Scientist: What is the starting design, and how does it sit? The target is a DUF2795 domain-containing protein from Oceanidesulfovibrio, possibly a single domain of it: MSHYKPEEMAALSRYLKDANFPATRKSIMELAVENGAPERSLEALAKIPDRDYIHLDDVVEQVGSLHK

The binder is a nanobody, numbered sequentially along its chain: QVQLVESGGGVVQPGRSLRLSCAASGSLSNVIKLGWYRQAPGKQRELVASIFLLDGEINYADSVKGRFTISRDNSKNTMYLQMNSLKPEDTAVYYCYALLYVRRPNGSEGVPEYWGQGTQVTVSS

Predicted complex (target, then binder):
């Protein structure tokens, strides 16, 4: 029931490949910005829970569940 | 820099309405998210309502759905929260919030957050 297509999820992983975890949502967004993420990806990241994330899969899972 | 100033808070009886306003100083270009948060005494700050500007999605906390409405007037750089059917549990300090995307003159980019100073809403019988 994901809102985002597999290619969008794969793109998100590329934008965040160098993330140091654990990471805040804000720091994840800053890295995505630095890596050229489009506004659609930044808006999706702004919708996930404002908490610390323990690894990249944690972030990707939350983005994937935005329209469950 | 952007400064956010809330207004419209006050003391009202249960069942009444209030309309909060949030005026932004400066230009609000490239906004990702606008929102209202609240914090009751002894509790953590919680999201009340938000607007995501690219897709226009609006979200509400379950406790306020059907009673509160968030809106924006682009011509006045102002955001509103219409609060109807107020209850004692709505008593809190209400904060407006903005998350922007900025490109700075040195070429760096960022997603700064801005918060208002808060306005008190008290609902008591």
């Amino acid at each position: 029931m994901s809102h985002y297509k597999p290619e969008e999820m794969a793109a998100l992983s590329r934008y965040l490949k160098d993330a140091n975890f654990p990471a805040t949502r804000k720091s994840i967004m800053e890295l995505a910005v630095e890596n050229g993420a489009p506004e659609r990806s930044l808006e999706a990241l702004a919708k996930i829970p404002d908490r610390d994330y323990i690894h990249l899969d944690d972030v990707v899972e939350q983005v994937g569940s935005l329209h469950k | 820099q952007v400064q956010l100033v809330e207004s419209g808070g006050g003391v009202v009886q249960p069942g009444r309405s209030l309309r909060l306003s949030c005026a932004a100083s400066g230009s609000l270009s490239n906004v990702i998210k606008l929102g209202w948060y609240r914090q009751a005494p002894g509790k953590q700050r919680e999201l009340v309502a938000s607007i995501f500007l690219l897709d226009g999605e609006i979200n509400y906390a379950d406790s306020v759905k059907g009673r509160f409405t968030i809106s924006r007037d682009n011509s006045k750089n102002t955001m509103y929260l219409q609060m109807n059917s107020l209850k004692p549990e709505d008593t809190a300090v209400y904060y407006c919030y903005a998350l922007l995307y900025v490109r700075r003159p040195n070429g760096s980019e960022g997603v700064p957050e801005y918060w208002g100073q808060g306005t008190q809403v008290t609902v008591s019988s």

Colleague: It lies against a largely helical surface. Binder I32 in CDR1 meets target E43, while CDR2 covers target E39, R40, E43, A46 and K47. CDR3 reaches target K26, M29, E30, V33 and L42. All structures and outcomes here are model predictions, and real binding may differ.

Scientist: What does the first step, L53V with R103K, do?

Colleague: It outperforms the start in silico and becomes the parent. In CDR2, V53 forms a backbone hydrogen bond to target E43, which leucine only grazed. Position 103 in CDR3 makes no lasting contact either way. The bond may help, but the swaps aren't separated.

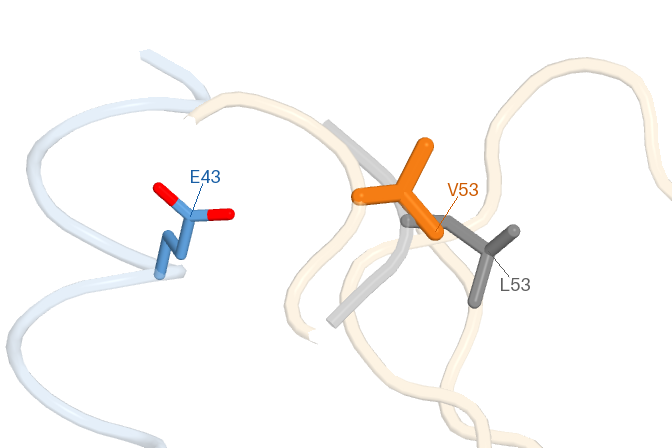
L53V beside target E43, with the old side chain gray, the new one orange and target residues blue. Here and below, any dashes link polar atoms that lie close in one sampled model; a bond that most other predictions lack is treated as absent in the text.

Scientist: And Y101I, E109R and V111L, all in CDR3?

Colleague: They are a predicted gain and carry forward. E109 only brushed target V33, whereas R109 rests against V33 and G36 and hydrogen-bonds to the backbone of V33 and A37. Arginine's long, hydrogen-donating side chain plausibly suits that helix end. Binder I101 trades target V33 for L42, and L111 keeps target M29 and V33.

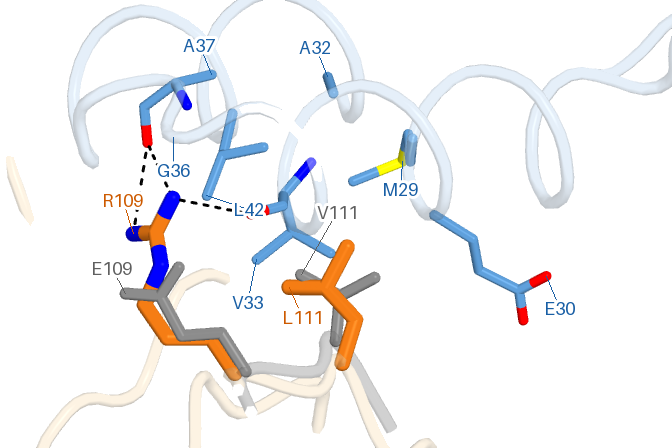
V111L and E109R with target M29, V33, G36 and A37.

Scientist: What about N30T and R109T?

Colleague: The calculation strongly disfavors them, so the parent stays. T30 in CDR1 gains a hydrogen bond to target E39, but T109 retains only target V33. Losing arginine's backbone bonds probably outweighs that gain.

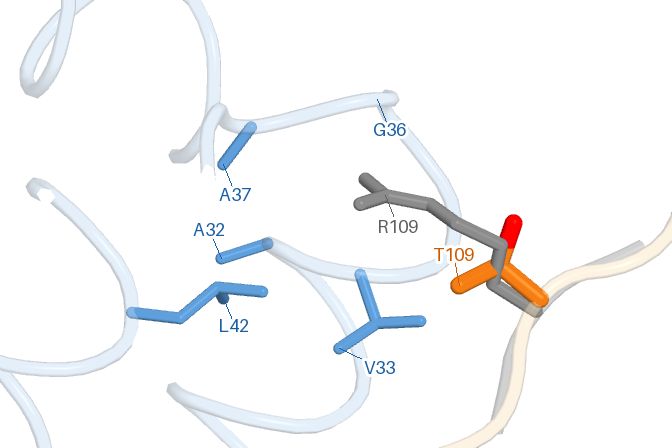
R109T with target V33, G36 and A37.

Scientist: How do K33V, D55S, R104Y and P112G fare?

Colleague: They are predicted to improve binding, giving a new parent. K33V takes a positive charge away from target R25. In CDR2, D55S gives up a salt bridge to target K47, but replaces an acid beside target E43 with a hydrogen-bonding hydroxyl. Relief of repulsion may explain the result, though no swap is isolated. Positions 104 and 112 stay clear of the target.

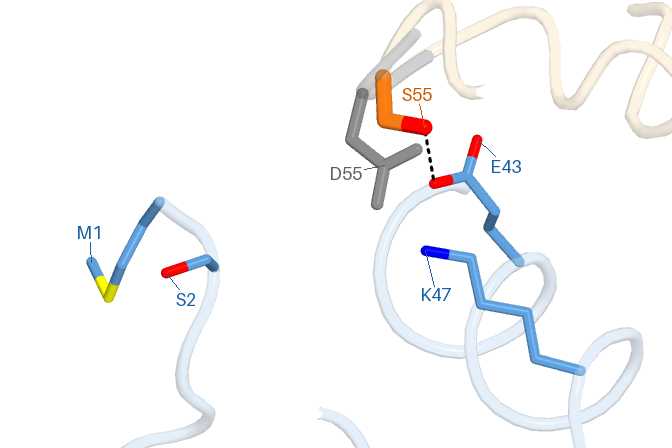
D55S with target E43 and K47.

Scientist: Next, N30G, V53A, L99N and L111V?

Colleague: That is a large predicted loss. In CDR3, polar N99 only skims target M29, which leucine lay against, and the shorter V111 loses target V33. Binder R109 and E113 also lose bonds. Thinner hydrophobic cover is a likely cause, despite A53's backbone bond to target E43.

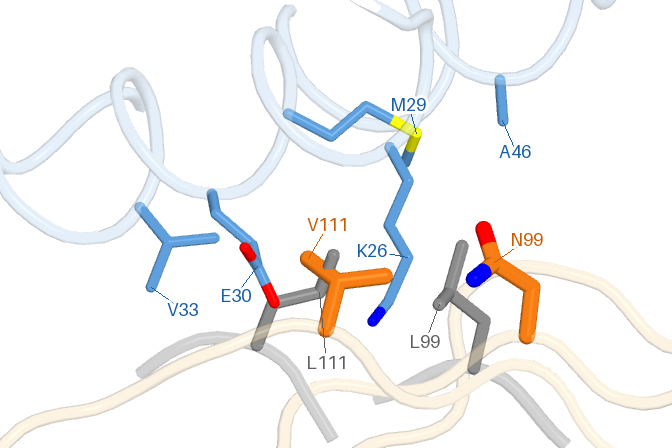
L111V and L99N with target M29, E30 and V33.

Scientist: What happens with S55T and L111I?

Colleague: They underperform badly in silico. Both keep their partners, yet binder R109 loses target G36 and its bond to A37. Branching near the backbone may nudge the loops, but the contacts at the swapped positions don't explain the drop.

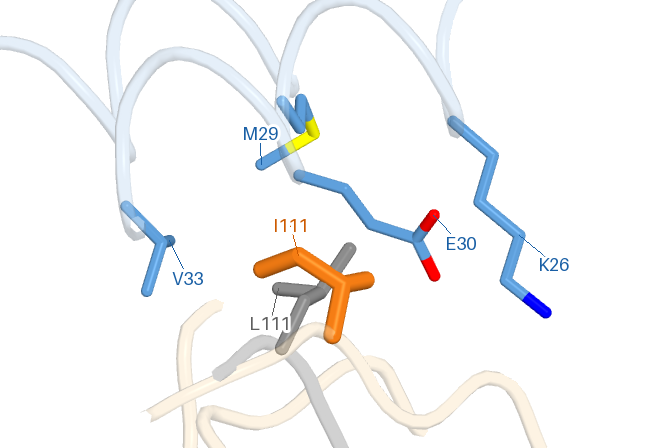
L111I with target M29, E30 and V33.

Scientist: And L111I with F52P?

Colleague: The pair is predicted to impair binding severely. The pose shifts, and proline in CDR2 loses target A46 and K47, which the phenyl ring covered. Binder E57 loses its salt bridge to target K47, and R109 loosens again. The ring may help seat the nanobody.

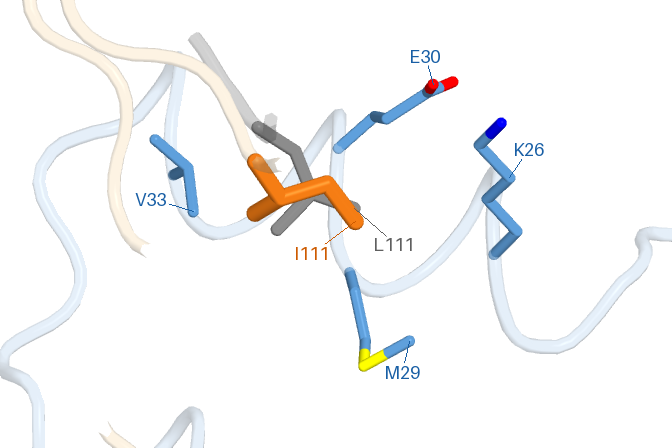
L111I beside target K26, M29, E30 and V33.

Scientist: How about F52Y, I101R, G110Q and L111A?

Colleague: They are heavily disfavored by the calculation. No reliable pose emerges, so new contacts can't be read. Putting a charge where I101 met target L42, and trimming L111, could both remove hydrophobic support.

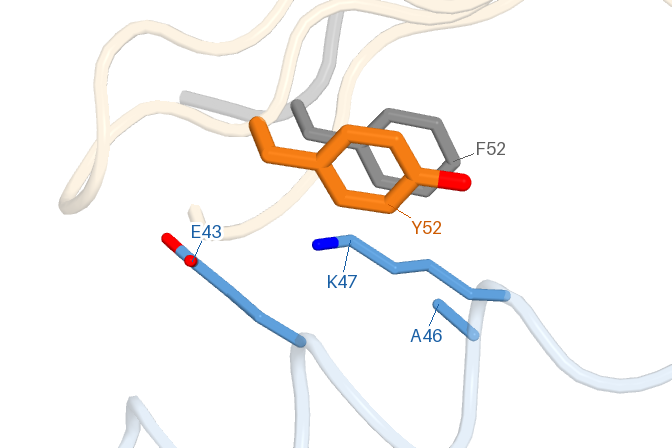
F52Y with target E43, A46 and K47.

Scientist: What if F52Y and L111A come with I32L and G110N?

Colleague: That is predicted to be strongly deleterious. Y52 keeps the ring's partners, L32 adds target E39, and N110 just reaches target V33 and E34. The clearest casualty is the contact between position 111 and target M29, which alanine seems too short to make.

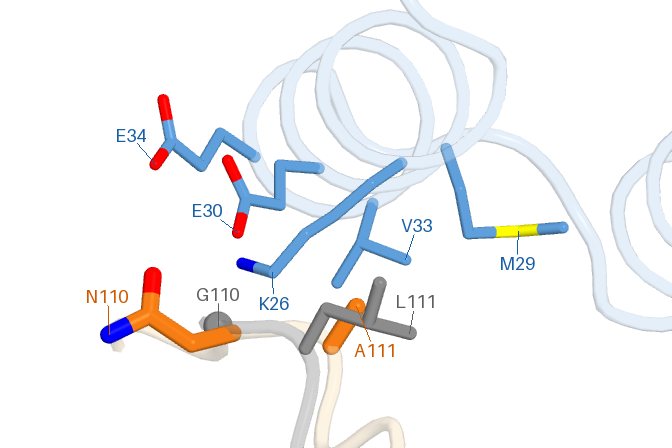
L111A and G110N with target M29, V33 and E34.

Scientist: What of L54G, R109E and L111V?

Colleague: The model predicts a large loss. G54 bonds through its backbone but has no side chain to lay against target E39 and R40. Glutamate at 109 can't donate arginine's hydrogen bonds, V111 loses target V33, and binder E113 leaves target K26 for R25. Both loops appear less well anchored.

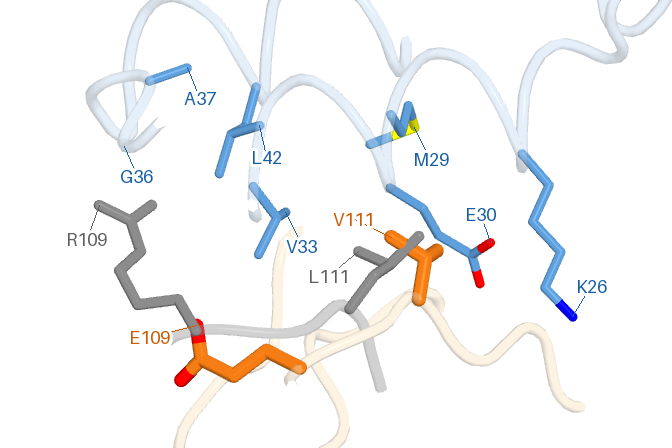
L111V and R109E with target M29, V33, G36 and A37.

Scientist: And S55N, E57Y, R109I and G110L?

Colleague: They fall far below the parent in silico, with no trustworthy placement. The swaps remove the side chains that bonded to target E43, K47 and the backbone around V33, but the blame can't be divided.

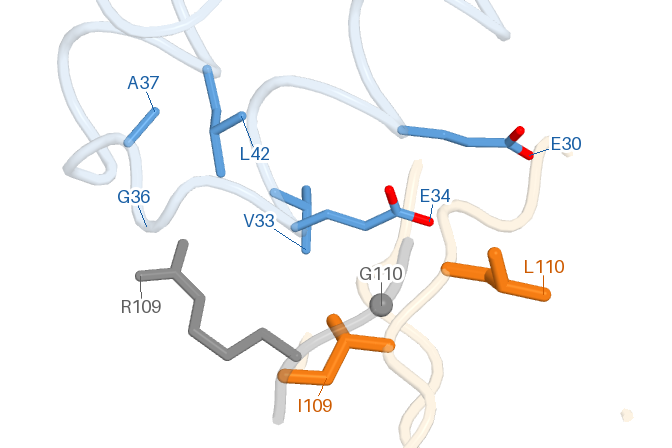
R109I and G110L with target V33, G36 and A37.

Scientist: What do S55A, E57K and R109Q do?

Colleague: They are predicted to impair binding greatly. The nanobody docks differently, with A55 at target E30, K57 paired with target E34 and Q109 bonded to target R25. Reversing the charge that faced target K47 may help dislodge the parent's pose.

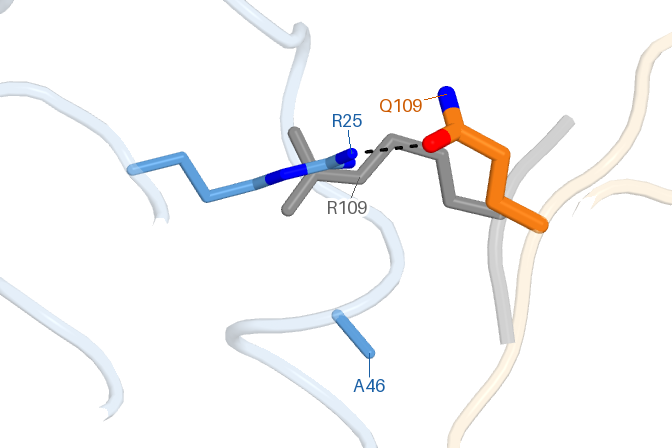
R109Q with target R25 and A46, the old binder laid onto the new pose.

Scientist: How about F52I, L54I, S55N and L111F?

Colleague: The calculation disfavors them by a wide margin and settles on no dependable pose. Three swaps reshape the CDR2 surface around target E43, while the fourth puts a ring where leucine met target M29 and V33. Hydrophobicity alone seems insufficient.

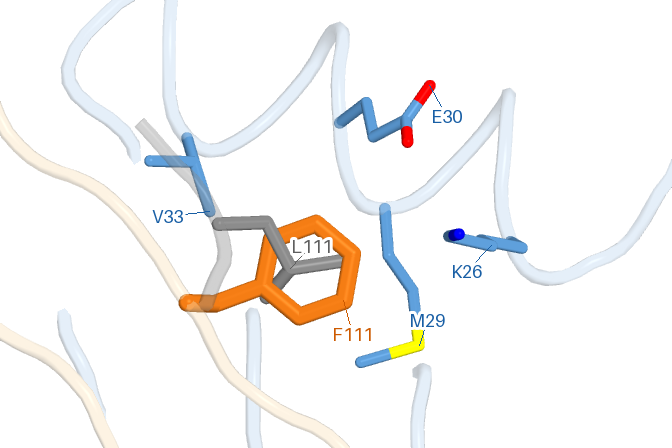
L111F with target M29, E30 and V33.

Scientist: What comes of V33I and E113D?

Colleague: They underperform in silico. Like valine, binder I33 only grazes target A46. In CDR3, D113 keeps the salt bridge to target K26 but no longer lies along it, suggesting that glutamate's extra length is useful.

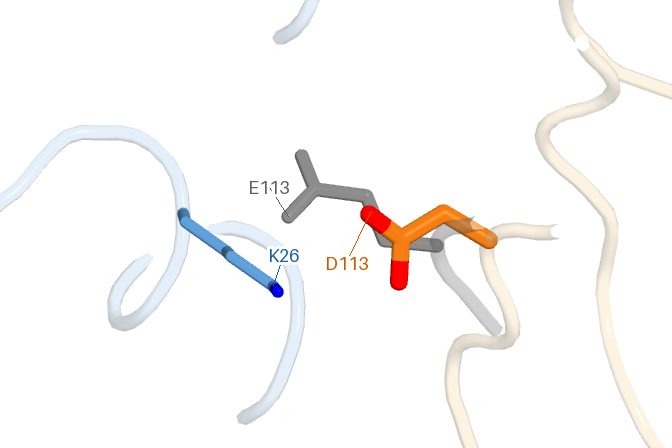
E113D with target K26.

Scientist: And I32L, L54V and L99D?

Colleague: They are predicted to be deleterious. L32 trades target E43 for E39, V54 loses target R40, and D99 hardly meets target M29. An acid is probably a poor partner for that nonpolar methionine.

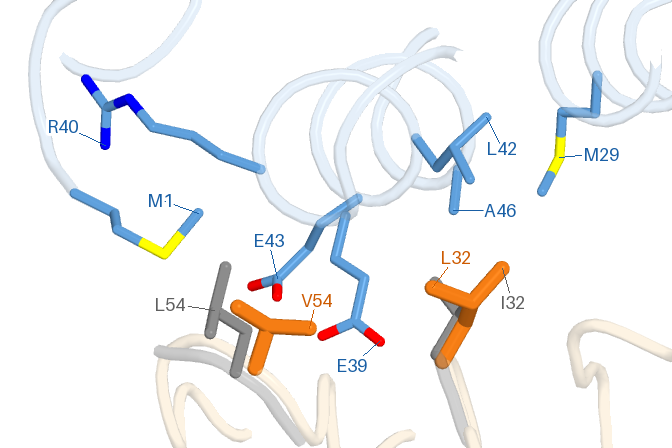
I32L and L54V with target E39, R40, L42 and E43.

Scientist: What about S55D, R109L and L111V?

Colleague: They bring a steep predicted loss. D55 regains target K47 but again puts negative charge beside target E43. L109 can't make arginine's backbone bonds, and V111 loses target V33. Each could contribute.

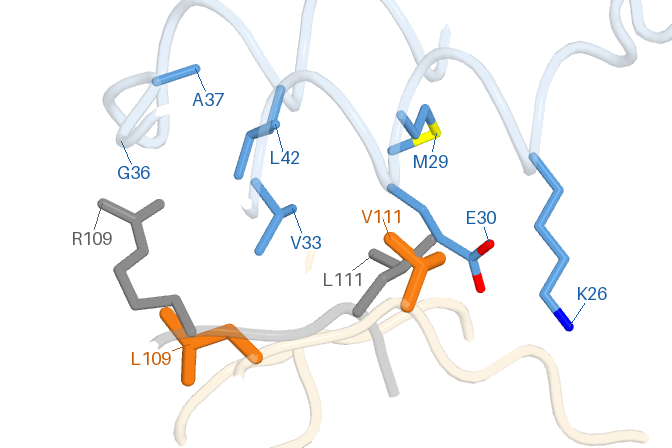
L111V and R109L with target M29, V33, G36 and A37.

Scientist: Which design comes out best?

Colleague: The parent from step four, carrying K33V, L53V, D55S, Y101I, R103K, R104Y, E109R, V111L and P112G. It far outperforms the start in silico, with a confidently predicted interface: QVQLVESGGGVVQPGRSLRLSCAASGSLSNVIVLGWYRQAPGKQRELVASIFVLSGEINYADSVKGRFTISRDNSKNTMYLQMNSLKPEDTAVYYCYALLIVKYPNGSRGLGEYWGQGTQVTVSS

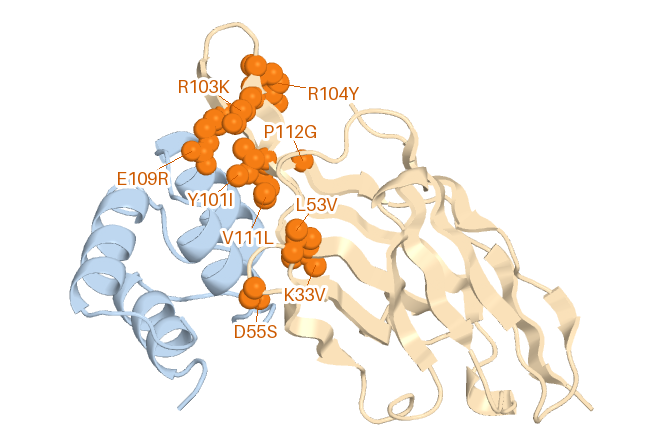
The final complex, target pale blue and binder pale orange, with side chains that differ from the start as orange spheres.

Scientist: So what does this target want from a binder?

Colleague: The predictions favor nonpolar side chains of the right shape, flanked by polar anchors. In CDR3, that means L99 and L111 over target M29, I101 on target L42, R109 bonding to the target backbone at V33 and A37, and the full-length E113 against target K26. In the other loops, they favor I32 by target L42 and E43, the F52 ring across target E43, A46 and K47, and L54 along target E39 and R40. A small hydroxyl at 55 suits target E43, and an acid at 57 suits target K47.

They disfavor replacing R109, shrinking or reshaping L111, making 99 polar, and placing charges near matching target charges. Since every step combines swaps, these preferences are inferred from patterns, with none shown in isolation.